Our target is a universal stress protein, one of a family that helps cells cope with adverse conditions. The site we are looking at is one face of a helix, together with the loops and strand beside it, and our binder is a nanobody of 123 residues.

Target sequence: MSYQNILVGVDGSKQADMAFEKAVDTAKTNDAKLYLLSIINGERYPSTGPGGYGFVSHSIYDSAIETMQKKLADYKKKAEAAGIKDVETDVKVGNAKVELAERYPKENDIDLIIIGATGLNVVGRLLVGSTAAYTIREAPCDVTVVKTNLKNQKLDIKETTYPEM

Starting nanobody: QWQLVESGGGLVQAGGSLRLSCTASGFNADIIFEGWYRQTAGNEREWVAFIFNFGLEIYADSVKGRFTISRDNAKNTVYLQMNSLKPEDTAVYYCAAYGVDLDDPSGLPYWYWGQGTPVTVSS

Computed backbone of the complex, before any changes:
């Protein structure tokens, strides 16, 4: 049975870009509608409160949404140039795991979720990240975890796996 | 103890450039985003640019196309490249990070602030 509604999460990381490329190829093969979803984690951002420097300005969220919308428009153009007939983009503020794995798929009748593997353990092996693990457990549909590009080559994962700030 | 230390401020003529640096030390946190606020005399602080933990960069409208934020994870340093500076960019620039202290069991995010570095753009 072919997939009709394919979802991929996009966050601008190299791993998400590989997932996007696989999602485009899969949507093309299945003649499916492709959904591009970006999520800004809103649960970790405080709402506006009275006075002082503790606030996160609403304009920070607005700017992040606008910027992600522009980035998704570029991804949409790439998917359309590759031959995908029906591409929809969305930016959500919320819990990234819940939106990607549960809420968005139910709202849009998603039958395949394509996600990038994330993370790298101390010994340099690619690990399934917390979002990917959650999605595998909780999603109402098939999930593909992308570890390689379309030529079956692994991503070069170096210093970016150390959380240095 | 967490510290954010800014450097690179100073006096520059209009049309010139400056690069601000912010280095974090004692840093055991899950950072949501980090970047820069600025404060002009007699006004509240306003945000300038931020970079999110997943790499998204945002800019205030007044600095888009002129300022670039970047991060060097190996050095725990965030940079603000300020080009085509205008007299209205004159302000004290504050490094700021918003994140969760991994040693704090509450899990609540807080702002962390640098001391500020003055930037003056003349003529």
């Amino acid at each position: 049975m072919s997939y009709q509604n394919i979802l991929v999460g996009v966050d601008g990381s190299k791993q998400a870009d590989m997932a996007f490329e696989k999602a485009v190829d899969t949507a093309k093969t299945n003649d499916a509608k492709l959904y591009l979803l970006s999520i800004i984690n809103g649960e970790r951002y405080p709402s506006t409160g009275p006075g002082g420097y503790g606030f996160v300005s609403h304009s920070i969220y607005d700017s992040a949404i606008e910027t992600m919308q522009k980035k998704l428009a570029d991804y949409k153009k790439k998917a359309e140039a590759a031959g995908i007939k029906d591409v929809e983009t969305d930016v959500k503020v919320g819990n990234a795991k819940v939106e990607l794995a549960e809420r968005y798929p139910k709202e849009n009748d998603i039958d395949l979720i394509i996600i990038g593997a994330t993370g790298l353990n101390v010994v340099g092996r690619l690990l399934v990240g917390s979002t990917a693990a959650y999605t595998i457990r909780e999603a109402p549909c098939d999930v593909t975890v992308v570890k390689t590009n379309l030529k079956n080559q692994k991503l070069d994962i170096k210093e970016t796996t150390y959380p240095e700030m | 103890q967490w510290q954010l230390v800014e450097s690179g401020g100073g006096l520059v003529q209009a049309g010139g450039s400056l690069r601000l640096s912010c280095t974090a030390s004692g840093f055991n946190a899950d950072i949501i985003f980090e970047g820069w606020y600025r404060q002009t005399a007699g006004n509240e602080r306003e945000w300038v640019a931020f970079i999110f933990n997943f790499g998204l960069e945002i800019y205030a409208d007044s600095v888009k196309g002129r300022f670039t934020i970047s991060r060097d994870n190996a050095k725990n340093t965030v940079y603000l490249q300020m080009n085509s500076l205008k007299p209205e960019d004159t302000a004290v620039y504050y490094c700021a990070a918003y994140g969760v202290d991994l040693d704090d069991p509450s899990g609540l995010p807080y702002w962390y602030w640098g001391q500020g570095t003055p930037v003056t753009v003349s003529s």

All structures and binding effects here are computed, and it would take experiments to confirm them. Residues are numbered sequentially along each chain, rather than by an antibody scheme.

At the start, the nanobody's Phe33, Trp47, Phe50 and Ile58 gather around target Ile60, while its Phe52 and Leu56 lie farther along the helix. Each round makes one mutation in the best design so far, which we call the baseline.

## Round 1: L56Y

We begin in CDR2 with L56Y, which is predicted to weaken binding. The binder's leucine rests against Ala64, Thr67, Met68 and Lys71 on the target helix. Tyrosine may be too bulky there, but the mutant cannot be placed reliably, so that is only an inference.

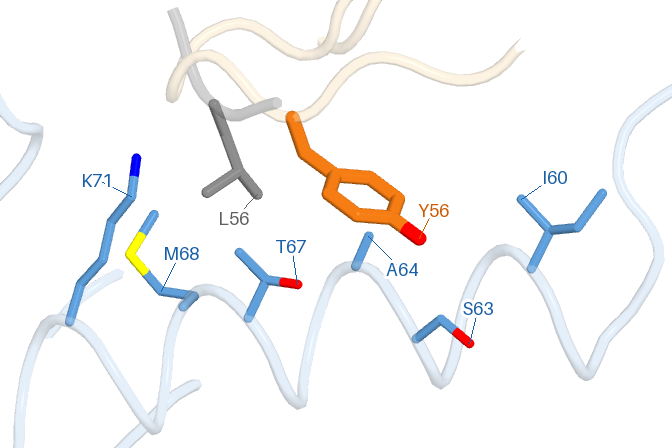
L56Y is shown with the old side chain in gray, the new one in orange, and target residues, including Ala64, Thr67, Met68 and Lys71, in blue. Throughout, dashed lines are the polar contacts of just the one model drawn; a bond that most other predictions lack is treated as absent in the text.

## Round 2: W111Y

In CDR3, W111Y leaves predicted binding about the same. The tryptophan contacts target Val56, and the tyrosine, in a shifted pose, reaches Phe55 as well. Either ring seems acceptable against this loop, and we stay with tryptophan.

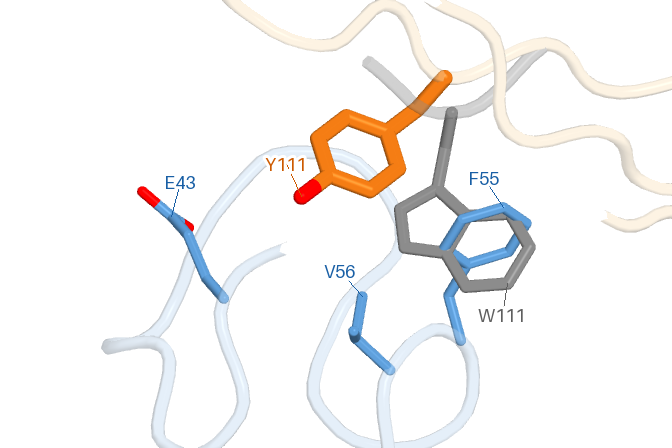
W111Y appears near target Glu43, Phe55 and Val56, with the old binder superimposed on the new pose.

## Round 3: F50W

Back in CDR2, F50W comes out behind in the prediction. The binder's Phe50 sits against target Ile60, and a larger ring could crowd that shared patch. We have no trustworthy pose for the mutant to check this, and the baseline stands.

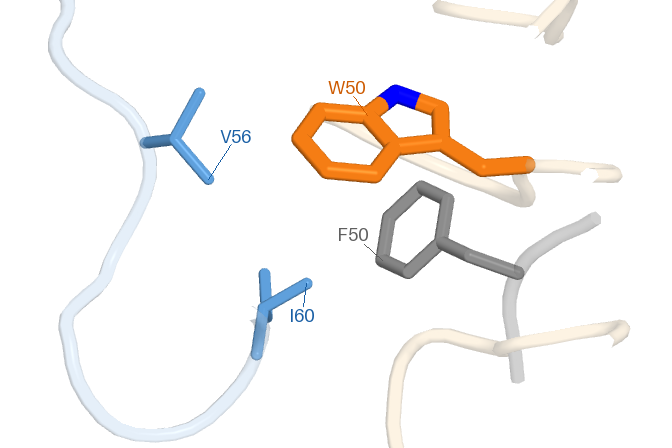
F50W is seen beside target Val56 and Ile60.

## Round 4: F33Y

The CDR1 mutation F33Y is predicted to weaken binding. The binder's Phe33 lies on target Val56 and Ile60, whose nonpolar side chains offer a hydroxyl no hydrogen bond. That may be the cost, although the tyrosine's placement is too uncertain to tell. We keep phenylalanine.

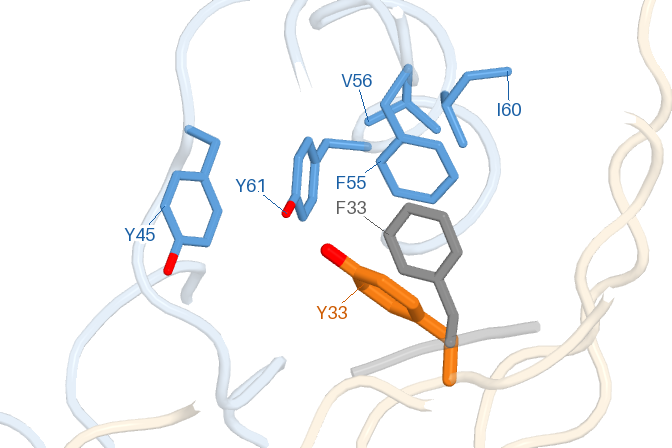
F33Y is shown with target Tyr45, Phe55, Val56, Ile60 and Tyr61.

## Round 5: I58V

With I58V in CDR2, the prediction comes out about level. The shorter valine keeps target Ser63 and Ala64 but loses Ile60, while the binder shifts and its Phe52 meets target Ile40. Loss and gain may cancel, and isoleucine stays.

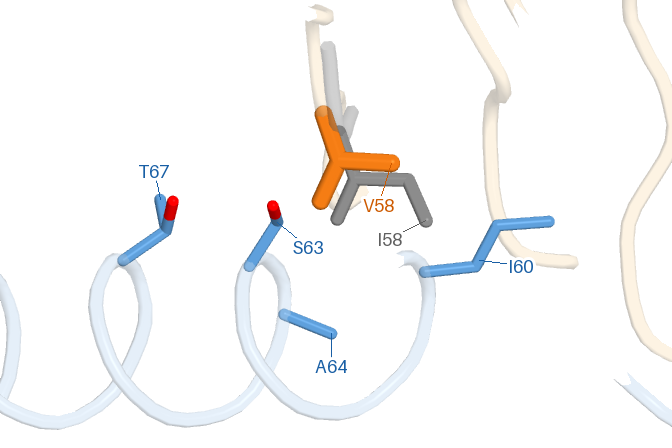
I58V is drawn with target Ile60, Ser63, Ala64 and Thr67.

## Round 6: N53D

N53D, also in CDR2, is predicted to strengthen binding. Neither asparagine nor aspartate holds a consistent contact with the target here, so direct contacts do not explain the gain. The pose moves and binder Phe52 meets target Ile40, but that also happened in the previous round without benefit. We carry N53D forward.

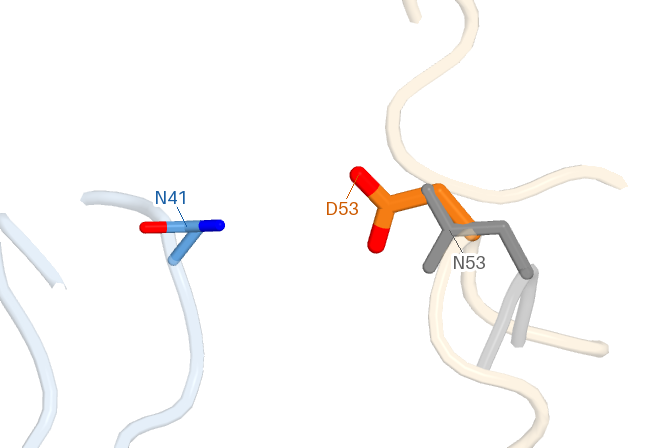
N53D is shown alongside target Asn41.

## Round 7: F54N

Next door, F54N comes out ahead in the prediction. The phenylalanine leans on target Ile40, whereas asparagine only grazes Asp11, Ile39 and Met68. But look at the neighbours: as the binder resettles, its Phe52 reaches target Tyr61, and its Asp53 lies against target Asn41 and hydrogen bonds to it. Removing the ring plausibly makes room for these contacts. Our baseline is now N53D/F54N.

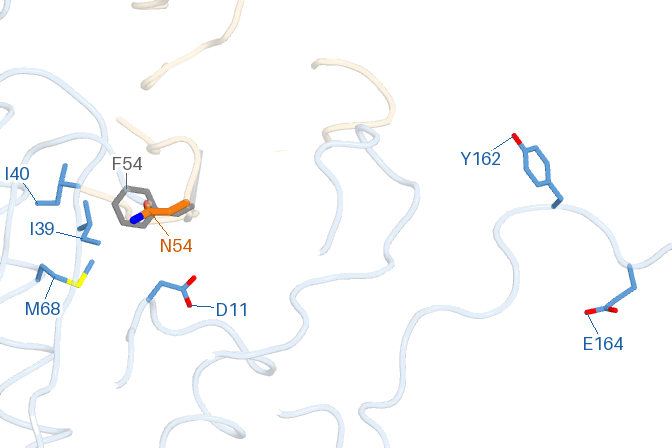
F54N appears among target residues including Asp11, Ile39, Ile40 and Met68.

## Round 8: Y110L

Y110L in CDR3 makes no appreciable difference to predicted binding. A glancing contact with target Tyr53 gives way to an equally faint one with Gly52. Neither side chain seems to contribute much, and the baseline is unchanged.

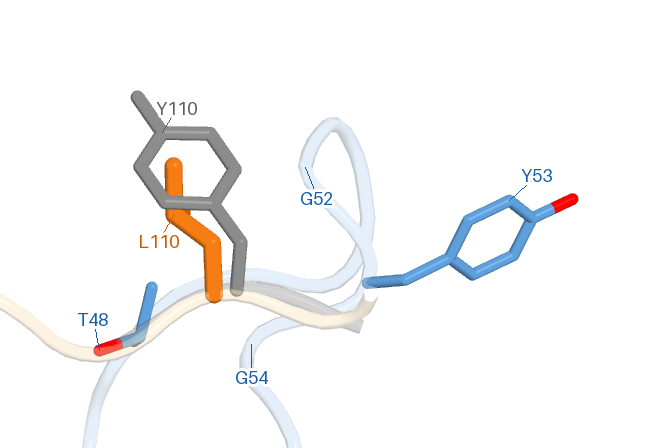
Y110L is seen near target Thr48, Gly52, Tyr53 and Gly54.

## Round 9: W111K

Now we try W111K, and it is predicted to weaken binding. In this baseline, the tryptophan covers target Val56 and Ile60 and hydrogen bonds to the backbone of Phe55. Lysine merely brushes Phe55, and in the altered pose binder Leu56 loses target Ile40. Since tyrosine was tolerated earlier, this spot appears to prefer an aromatic surface to a flexible, charged chain. Tryptophan stays.

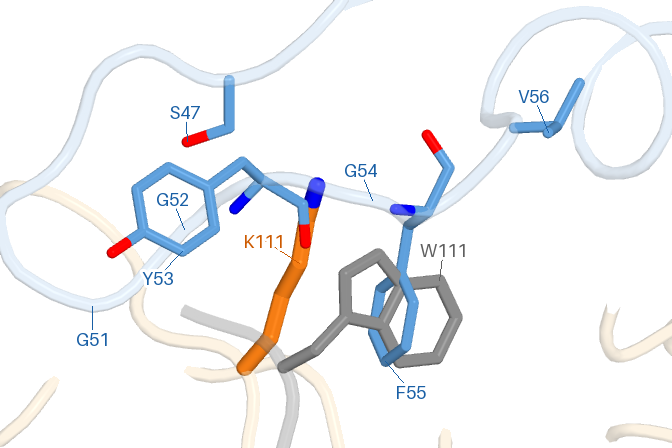
W111K is shown with target residues including Tyr53, Gly54, Phe55 and Val56.

## Round 10: P109E

P109E, in the same loop, falls behind the baseline in the prediction. Proline skims target Gly54, and glutamate is just as loosely engaged with Gly42 and Tyr53. The losses lie elsewhere: binder Trp47 no longer packs against target Ser59, nor binder Asp53 against target Asn41. Proline's rigidity may help shape CDR3 and seat the binder, though the added charge could also matter. We retain it.

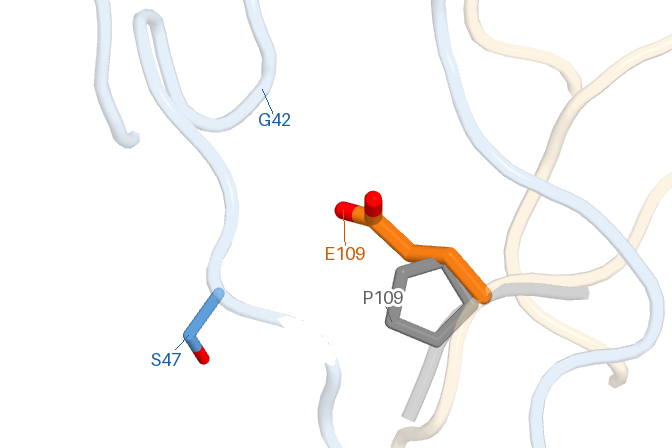
P109E is drawn near target Gly42 and Ser47.

## Round 11: F33P

Returning to CDR1, we find that F33P is predicted to weaken binding. The phenylalanine spans target Val56, Ile60 and Tyr61, while proline makes no lasting contact. The binder moves, and its Ile32, Trp47 and Leu56 lose their packing against target Asn41, Ser59 and Ile40, respectively. Binder Glu34 does gain a salt bridge to target Arg44, plus a hydrogen bond and packing with Tyr45. These apparently cannot repay the losses, so we set the mutation aside.

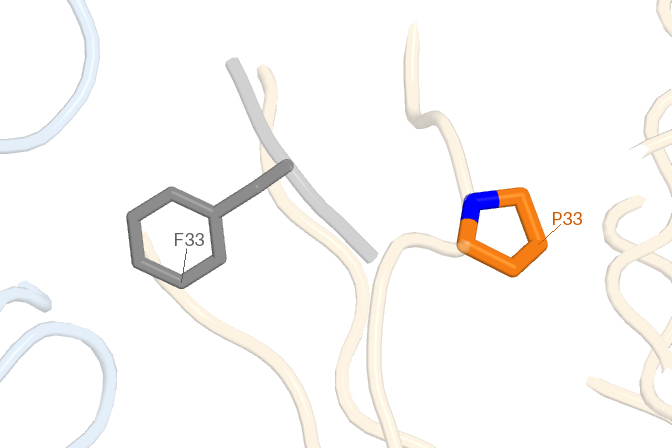
F33P is shown with the old binder superimposed on the new pose and no target residue near enough to draw.

## Round 12: N54Y

N54Y comes out behind in the prediction. Tyrosine makes only light contact with target Ile39, Ile40, Asn41 and Met68. Meanwhile the pose changes, binder Phe33 and Phe52 both leave target Tyr61, and binder Asp53 loses its hydrogen bond to target Asn41. Restoring a ring undoes much of round 7, which suggests that bulk here hinders the neighbours. We keep asparagine.

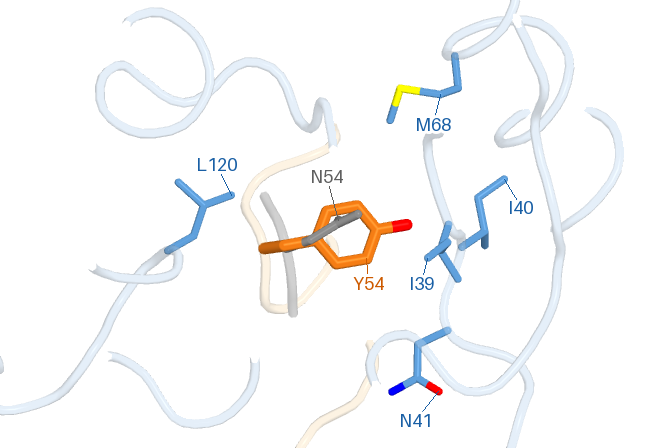
N54Y appears with target residues including Ile39, Ile40, Asn41 and Met68.

## Round 13: F52I

For F52I in CDR2, the prediction is much weaker binding. The phenylalanine bridges Ile40 on the target strand and Ile60, Tyr61 and Ala64 on the helix. Isoleucine holds none of these, and as the binder shifts, its Asp53 and Leu56 lose packing against target Asn41 and Ile40, respectively. Being hydrophobic is apparently insufficient without the ring's reach and flat shape. The baseline stands.

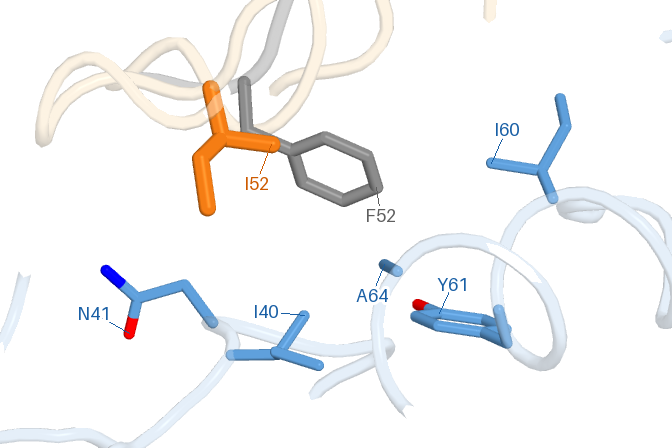
F52I is shown amid target Ile40, Asn41, Ile60, Tyr61 and Ala64.

## Round 14: F50L

F50L is predicted to strengthen binding. Leucine contacts target Ile60 just as phenylalanine does, and in the adjusted pose binder Trp111 actually loses that residue, so the contacts alone do not explain the gain. With tryptophan behind and leucine ahead, we can infer that a smaller hydrophobic side chain fits position 50 more comfortably. F50L joins the baseline.

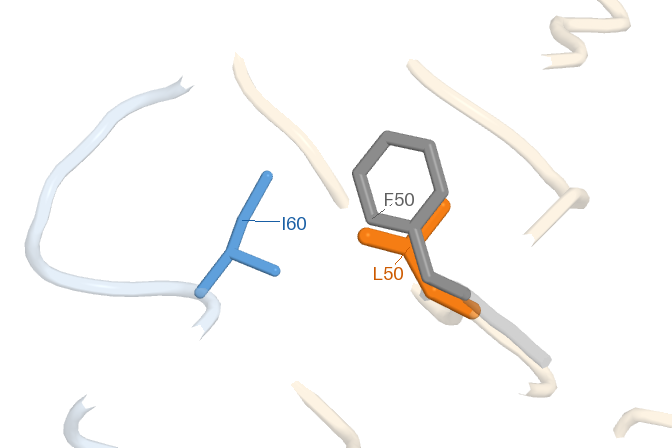
F50L is seen next to target Ile60.

## Round 15: N54D

N54D comes out far behind in the prediction. The pose shifts, and of asparagine's faint contacts with target Asp11, Ile39 and Met68, aspartate keeps only Ile39. The two side chains are nearly the same size, so charge is the likely cause, perhaps through repulsion from target Asp11 or the binder's own Asp53. Asparagine stays.

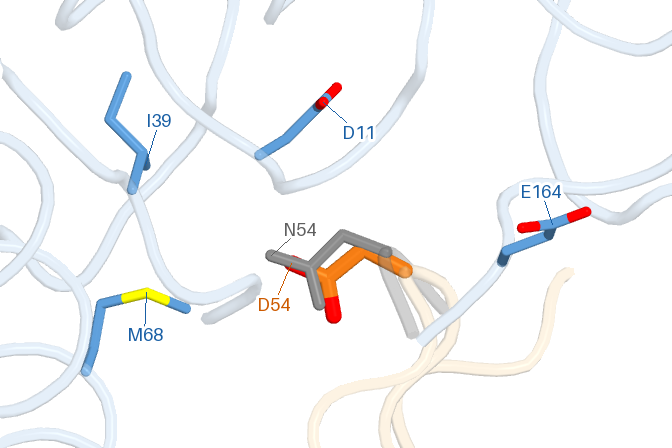
N54D is drawn with target Asp11, Ile39, Met68 and Glu164.

## What the predictions favor

Our best design is F50L/N53D/F54N, with all three mutations in CDR2. It comes out far ahead of the start in the prediction, and its modelled interface carries moderate confidence.

Final nanobody: QWQLVESGGGLVQAGGSLRLSCTASGFNADIIFEGWYRQTAGNEREWVALIFDNGLEIYADSVKGRFTISRDNAKNTVYLQMNSLKPEDTAVYYCAAYGVDLDDPSGLPYWYWGQGTPVTVSS

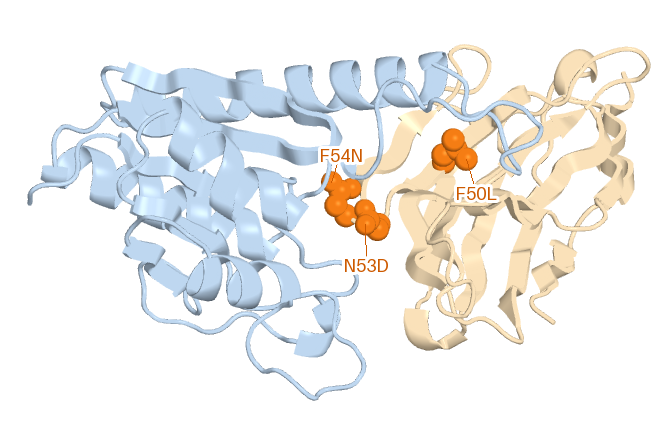
The final complex shows the target in pale blue and the binder in pale orange, with side chains that differ from the start as orange spheres.

So what does this target want? The predictions favor a hydrophobic surface fitted around its Val56, Ile60, Tyr61 and Ala64 and extending to Ile40. On the binder, that means phenylalanine at 33 and especially at 52, leucine at 50 and 56, and isoleucine or valine at 58. An aromatic residue suits 111, and framework Trp47, never varied here, adds packing and a hydrogen bond to target Ser59.

Beside that patch, the predictions favor aspartate at binder position 53, where it can hydrogen bond to target Asn41, and a small, neutral asparagine at 54. Proline is preferred to glutamate at 109, while 110 tolerates leucine. They argue against larger rings at 50 or 56, tyrosine or proline at 33, and lysine at 111. Above all, they warn against losing the ring at 52, and against an aromatic ring or, still more, a negative charge at 54, a position that matters even though it scarcely meets the target.